A tyrosine on a β-strand offers both an aromatic ring and a hydrogen-bonding hydroxyl to a mostly hydrophobic site on the target, a nitroreductase domain-containing protein from Nitrososphaerota. All structures here are predicted, and outcomes reflect computed assessments of the interface rather than measured affinities.

Target sequence: MAAGDTAPSAGNFQGFNVVYVKNQEVKKRLVEAANNQPYVNAPLVLVYCMDPSRVKMNFPSKILKKFSLQDATLAAAYSQLAASALELSSIWIGMIDEEKVKEIIGTDLQPSSILCIGYPHQKRPPKSRRKLKDLVRVIE

Starting minibinder, 64 residues: QSLAAFRRFVARLAPEVKLRRALRGEEDDEDDDDDDDVDFGNTGLTPDEVFETFILVLEWVASQ

In silico complex, binder last:
Amino acid sequence: MAAGDTAPSAGNFQGFNVVYVKNQEVKKRLVEAANNQPYVNAPLVLVYCMDPSRVKMNFPSKILKKFSLQDATLAAAYSQLAASALELSSIWIGMIDEEKVKEIIGTDLQPSSILCIGYPHQKRPPKSRRKLKDLVRVIE
Amino acid sequence: QSLAAFRRFVARLAPEVKLRRALRGEEDDEDDDDDDDVDFGNTGLTPDEVFETFILVLEWVASQ
Repeated sequence: MAAGDTAPSAGNFQGFNVVYVKNQEVKKRLVEAANNQPYVNAPLVLVYCMDPSRVKMNFPSKILKKFSLQDATLAAAYSQLAASALELSSIWIGMIDEEKVKEIIGTDLQPSSILCIGYPHQKRPPKSRRKLKDLVRVIE
Repeated sequence: QSLAAFRRFVARLAPEVKLRRALRGEEDDEDDDDDDDVDFGNTGLTPDEVFETFILVLEWVASQ
């Protein structure tokens, strides 16, 4: 742990909640809400939800929602990196039927993504990405 | 550097999670594994252990 100040002023990485789905029937229902992607029936399935009420700053509601989406997305990304560090495969699903997911898992929070870990095989996407230089602009 | 360091950090957390669960008496009791009694790949970790590891990572991130 780093020495010194341990209380960062921007410790706002709290605007999310994680729903760990263990029930197999719930996982099967989530497949439909995730555009019929079968990976949702994986051994470890996590639904990341926005929770603006946990963003402890005095901002308008629209800004709190923005920060909570950022926090929920970062939480999923860090979890995915942790999965990679454990040599586990993972699939992040951002295109979901949010209202159906809310109903299926029984939450008032807005779900933003589903992370599926441990699916042993998945079809690789084509290798079609831009060079990094095409994605960067420098302002001098 | 930072990615390799992060991987080492996460790898160190997993054994600690297994120890904590063993001390709580949750060392695999295949509690509810009706049909999915599968270890994750070559990790030797159960889904619960992986989830706890993720939570520790997120807590660490939040403390930075």

The binder meets the target with two helices and the long loop between them. Each design adds mutations to the parent, the best sequence up to that point.

## Design 1

D36L, L58N and V61Y leave the ranking about the same, so the parent stays. In binder helix 2, Asn58 gives up leucine's packing against target Phe13 and Phe16 but hydrogen-bonds to target Ser79, which may compensate. Binder Tyr61 keeps target Tyr78 and loses Phe13, while Leu36 in the binder loop only grazes the surface.

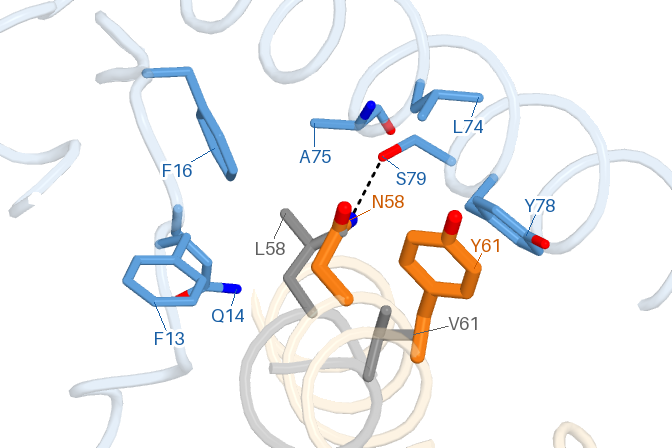
L58N and V61Y near target Phe13, Phe16, Tyr78 and Ser79, with old side chains gray, new ones orange and target residues blue. Dashes in these pictures mark polar contacts in a single prediction; only those that persist from model to model count as bonds in the text.

## Design 2

Computed binding is essentially unchanged by F51Y, V61M and A62F, and none is kept. Binder Phe62 reaches a broad patch including target Phe16, Leu74 and Tyr78, where alanine only skimmed Phe13. Binder Tyr51 retains its partners, and Met61 loses target Phe13. The contacts do not explain why the added packing brings no gain.

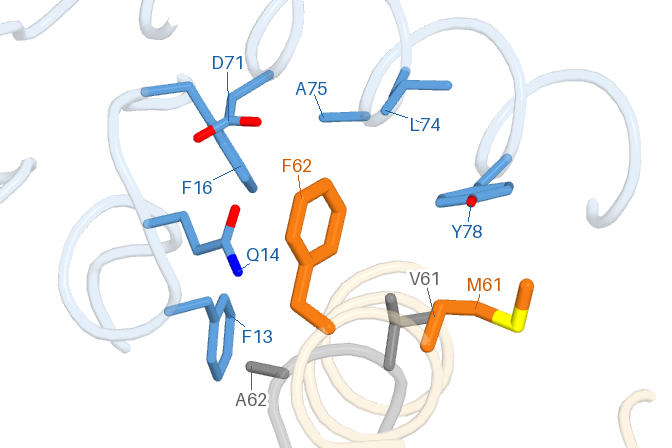
A62F and V61M near target Phe13, Phe16, Leu74 and Tyr78.

## Design 3

F6V, L58F and V61L rank level with the parent and are set aside. Binder Phe58 and Leu61 keep the same target partners, suggesting room for different hydrophobic shapes. The pose shifts, and in binder helix 1 the shorter Val6 no longer reaches target Leu81 and Ala82.

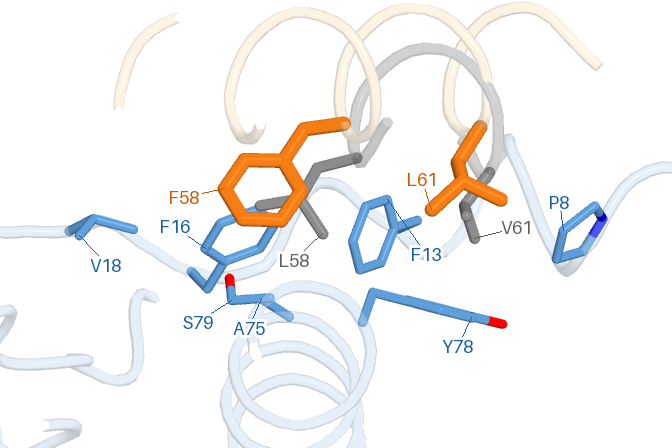
L58F and V61L near target Phe13, Phe16, Ala75 and Tyr78.

## Design 4

With F6D, T43I and F54W, the design ranks far worse. No reliable pose is predicted, so only the old contacts offer clues. Aspartate puts a charge where binder Phe6 covered target Leu81 and Ala82, and tryptophan may overfill the pocket occupied by binder Phe54. Neither effect can be separated from the loop mutation.

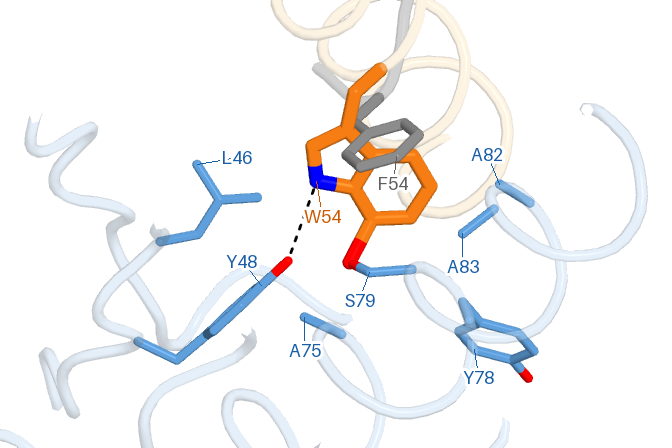
F54W near target Leu46, Ser79, Ala82 and Ala83.

## Design 5

V10N, F40N and T53I are expected to reduce affinity. Binder Val10 lay against target Ala82, Ala85 and Leu86, and binder Phe40 reached from the loop to a patch around target Pro43 and Leu88. Both asparagines make only marginal contact, and the pose moves. Polar amides probably suit these surfaces poorly, outweighing the new packing of binder Ile53 against target Leu86.

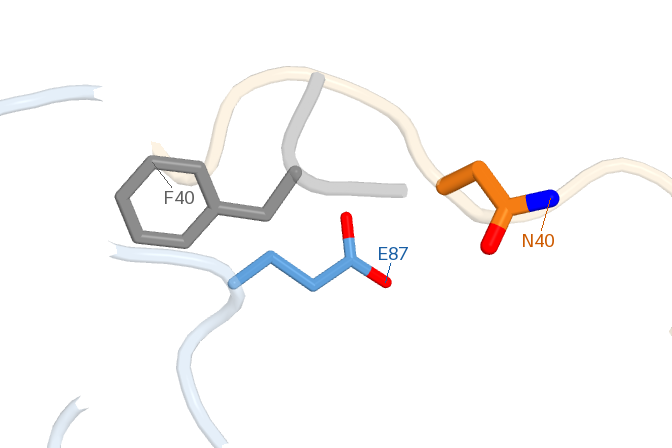
F40N near target Glu87, with the old binder laid onto the new pose.

## Design 6

A14K, F54L and V61L are computed to be neutral, and the parent stands. Binder Phe54 touched target Leu44, Leu46, Ser79, Ala82, Ala83 and Ile117, of which leucine keeps only Ala82. New packing by binder Lys14 on target Leu86, and by binder Val57 on target Ala82, may offset the loss.

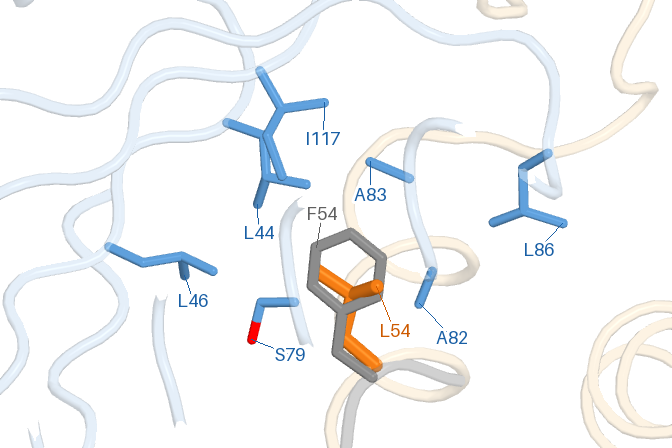
F54L near target Leu46, Ser79, Ala82 and Ile117.

## Design 7

Computed binding goes down with F40L, D48E and L58S. In a shifted pose, binder Leu40 holds target Pro43 and Leu88 but loses the rest of that patch, and binder Ser58 leaves target Phe13, Phe16 and Ala75. Binder Glu48 preserves the salt bridge to target Lys22, so lost hydrophobic packing is the likelier cause.

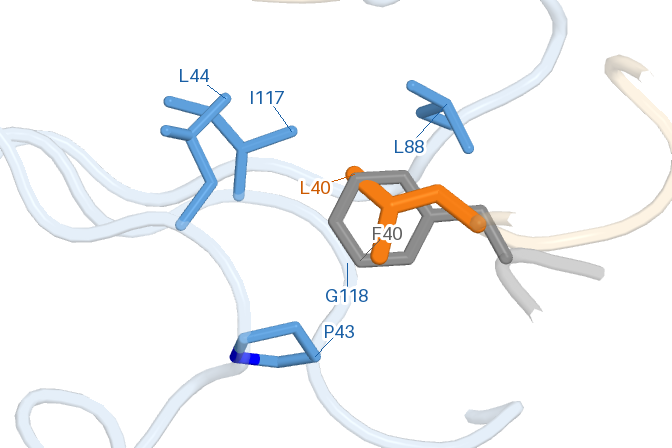
F40L near target Pro43, Leu44, Leu88 and Ile117.

## Design 8

F6V, D48E and F54I make little difference to the ranking and are not retained. Binder Val6 keeps only target Leu81, and binder Ile54 only target Ser79, while the salt bridge to target Lys22 survives. Binder Leu3 and Val57 pick up target Leu81 and Ala82, respectively, perhaps covering for the missing rings.

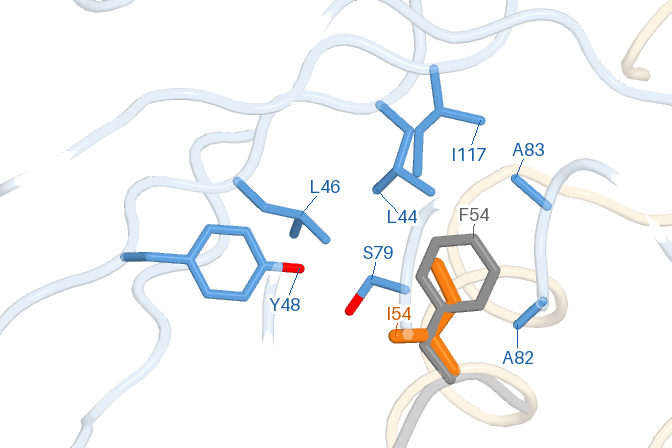
F54I near target Leu46, Ser79, Ala82 and Ile117.

## Design 9

A11R, D39I and G41S rank better, and all three enter the parent. In binder helix 1, where alanine made no lasting contact, Arg11 forms a salt bridge with target Glu87 and a hydrogen bond to the backbone of target Ala85. Binder Arg7 and Asn42 also engage that glutamate. These polar links plausibly explain the gain, although the two loop mutations, which lack steady target contacts, could act indirectly.

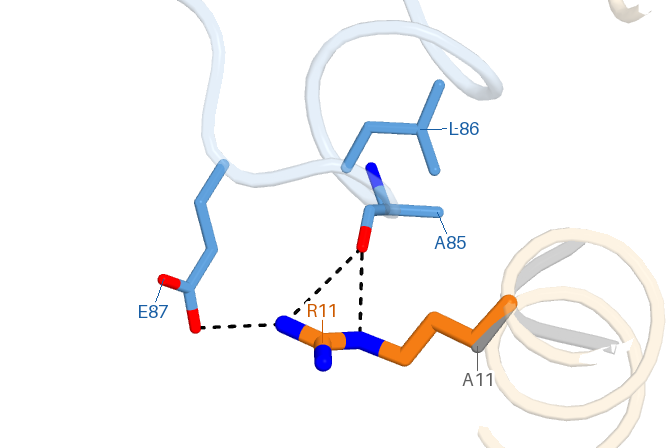
A11R near target Ala85, Leu86 and Glu87.

## Design 10

F40I, V50W and F54Y are computed to be strongly unfavorable. Binder Trp50 spreads onto target Ala82 and Ala83, while binder Tyr54 loses both, along with target Ile117. Binder Ile40 drops target Gly118. The bulky indole may crowd its helix neighbor, and the added hydroxyl may suit the largely nonpolar pocket poorly.

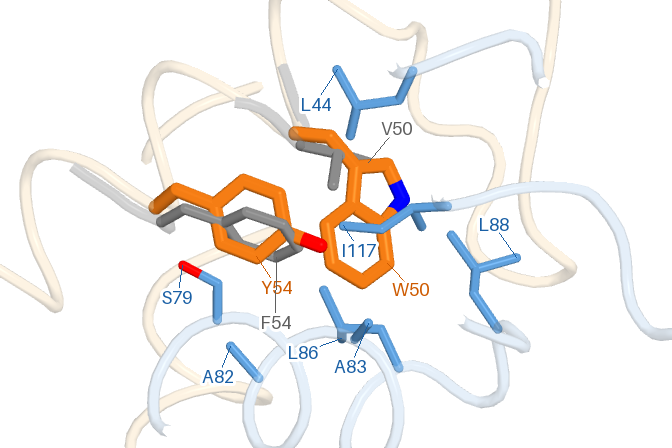
F54Y and V50W near target Leu44, Ala82, Ala83 and Leu88.

## Design 11

The combination of R11E, T43S and L58F ranks worse. Binder Glu11 loses arginine's hydrogen bond and salt bridge and brings a like charge toward target Glu87. This seems the likeliest cause, since binder Phe58 keeps leucine's partners and binder Thr43 had little contact to lose.

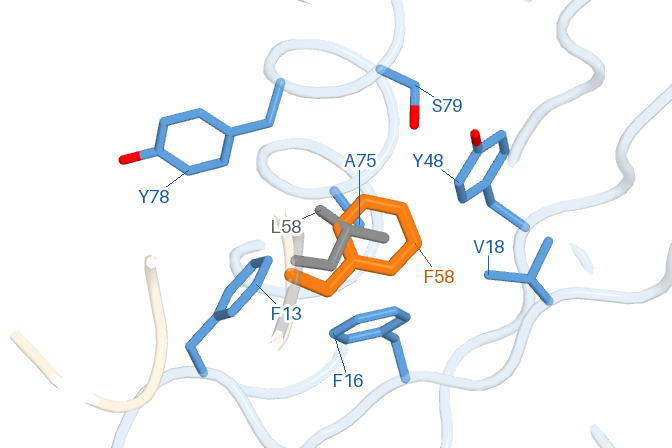
L58F near target Phe13, Phe16 and Ala75.

## Design 12

F40L, N42T and F51M lower computed binding. Binder Thr42 lacks asparagine's hydrogen bond to the backbone of target Glu87. Binder Leu40 trades target Gly118 for Leu44, and binder Met51 keeps target Tyr20 and Leu46 while adding Val18. Aliphatic side chains may fit less snugly than the rings they replace, but the contacts do not settle the cause.

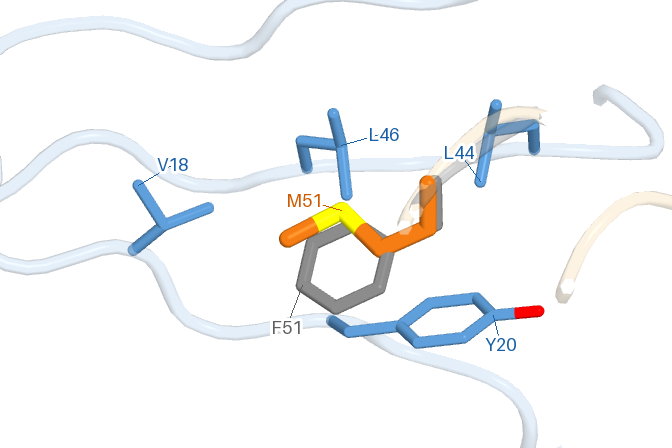
F51M near target Val18, Tyr20 and Leu46.

## Design 13

The ranking holds steady with R7T, D34P and L45F, and the parent is unchanged. Binder Thr7 still meets target Ala85 but cannot form a salt bridge with Glu87, and binder Phe45 only brushes target Leu86. The hydrogen bond from binder Asn42 also disappears, suggesting that neither polar link is essential.

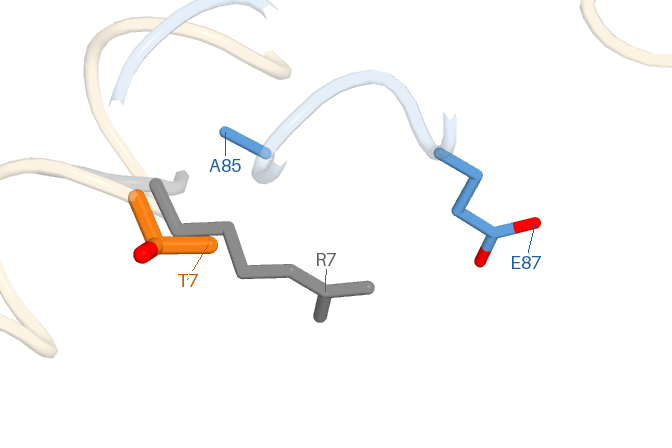
R7T near target Ala85 and Glu87.

## Design 14

Affinity is expected to fall with R11A, D34E and F54I. Target Glu87 loses its links to binder positions 7, 11 and 42, and binder Ile54 retains only target Ser79. Because F54I was part of a neutral combination in design 8 and binder Glu34 makes no stable contact, removal of the arginine is the leading explanation.

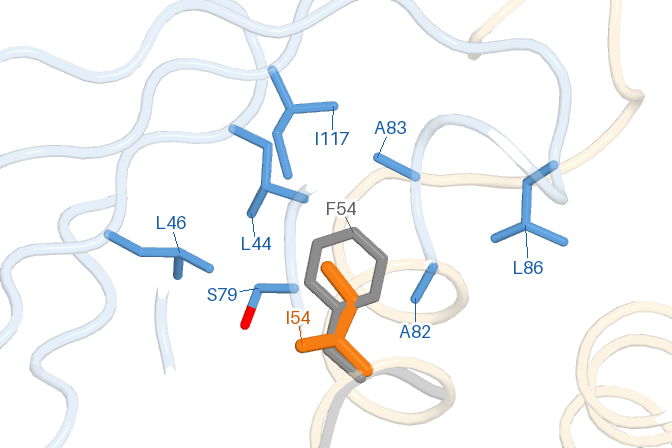
F54I near target Leu46, Ser79, Ala83 and Ile117.

## Design 15

Computed binding drops sharply with V10Y, R11W and D34Y. Binder Tyr10 keeps target Ala85 but loses Ala82 and Leu86, while binder Trp11 and Tyr34 find no steady partner. Both salt bridges to target Glu87 vanish. Large rings may prevent binder helix 1 from seating closely, compounding the loss of charge pairing.

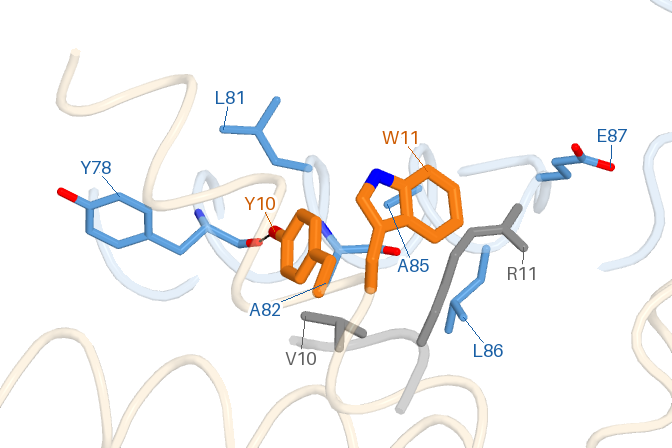
V10Y and R11W near target Ala82, Ala85, Leu86 and Glu87.

## Design 16

D37G, N42P and V57A are computed to be favorable and are carried forward. None of the new residues makes substantial contact, and binder Pro42 forfeits the hydrogen bond to target Glu87. Elsewhere, binder Leu3, Phe6 and Arg11 gain packing against target Leu81, Tyr78 and Ala85, respectively, while binder Arg7 loses its salt bridge. Altered loop geometry or the smaller binder Ala57 may let helix 1 settle better.

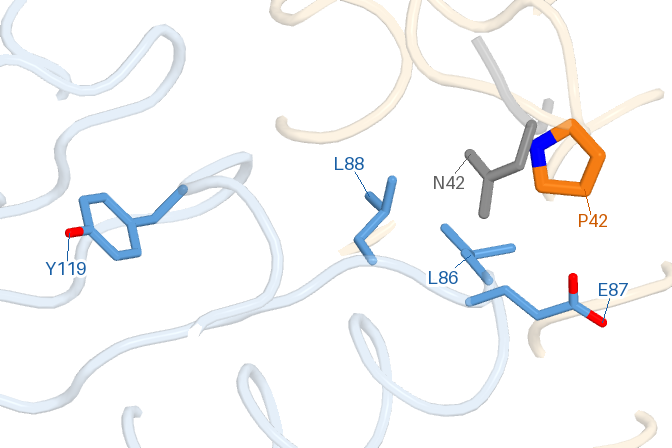
N42P near target Leu86, Glu87 and Leu88.

## Design 17

D34L, L45A and F51S rank far worse than the parent, and the binder cannot be placed with confidence. In the parent, binder Asp34 rests against target Lys22, binder Leu45 against target Leu86, and binder Phe51 against target Tyr20 and Leu46. Shrinking two hydrophobic side chains at once probably removes too much packing.

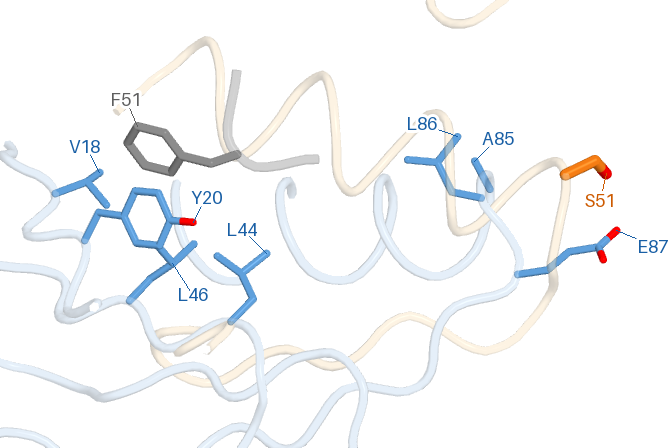
F51S near target Val18, Tyr20 and Leu46, with the variant laid onto the parent's pose.

## Final design and site preferences

The best overall is design 16, which carries A11R, D37G, D39I, G41S, N42P and V57A. It ranks far better than the start, and its interface is predicted with confidence.

Final sequence: QSLAAFRRFVRRLAPEVKLRRALRGEEDDEDDDDDDGVIFSPTGLTPDEVFETFILALEWVASQ

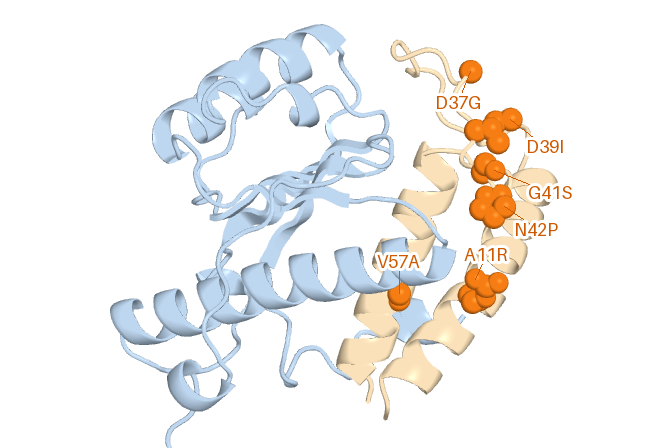
The final complex, with the target pale blue, the binder pale orange and side chains that differ from the start as orange spheres.

The predictions favor a hydrophobic core flanked by complementary charges, although no mutation is tested alone. Binder Arg11 pairs with target Glu87, while binder Asp48 pairs with target Lys22 and hydrogen-bonds to the strand tyrosine, Tyr20. A compact binder Val10 suits the target helix around Ala82 and Ala85. Phenylalanines at binder positions 40, 51 and 54 cover the target surfaces around Pro43, Tyr20 and Ala83, respectively.

Binder position 54 also accepts leucine or isoleucine in some combinations, and positions 58, 61 and 62 tolerate variety without clear benefit. Every design that replaces binder Val10, Arg11 or Phe40 ranks worse. The predictions also argue against combinations that enlarge binder positions 50 or 54, or that put small polar or charged side chains in place of binder Phe6 or Phe51.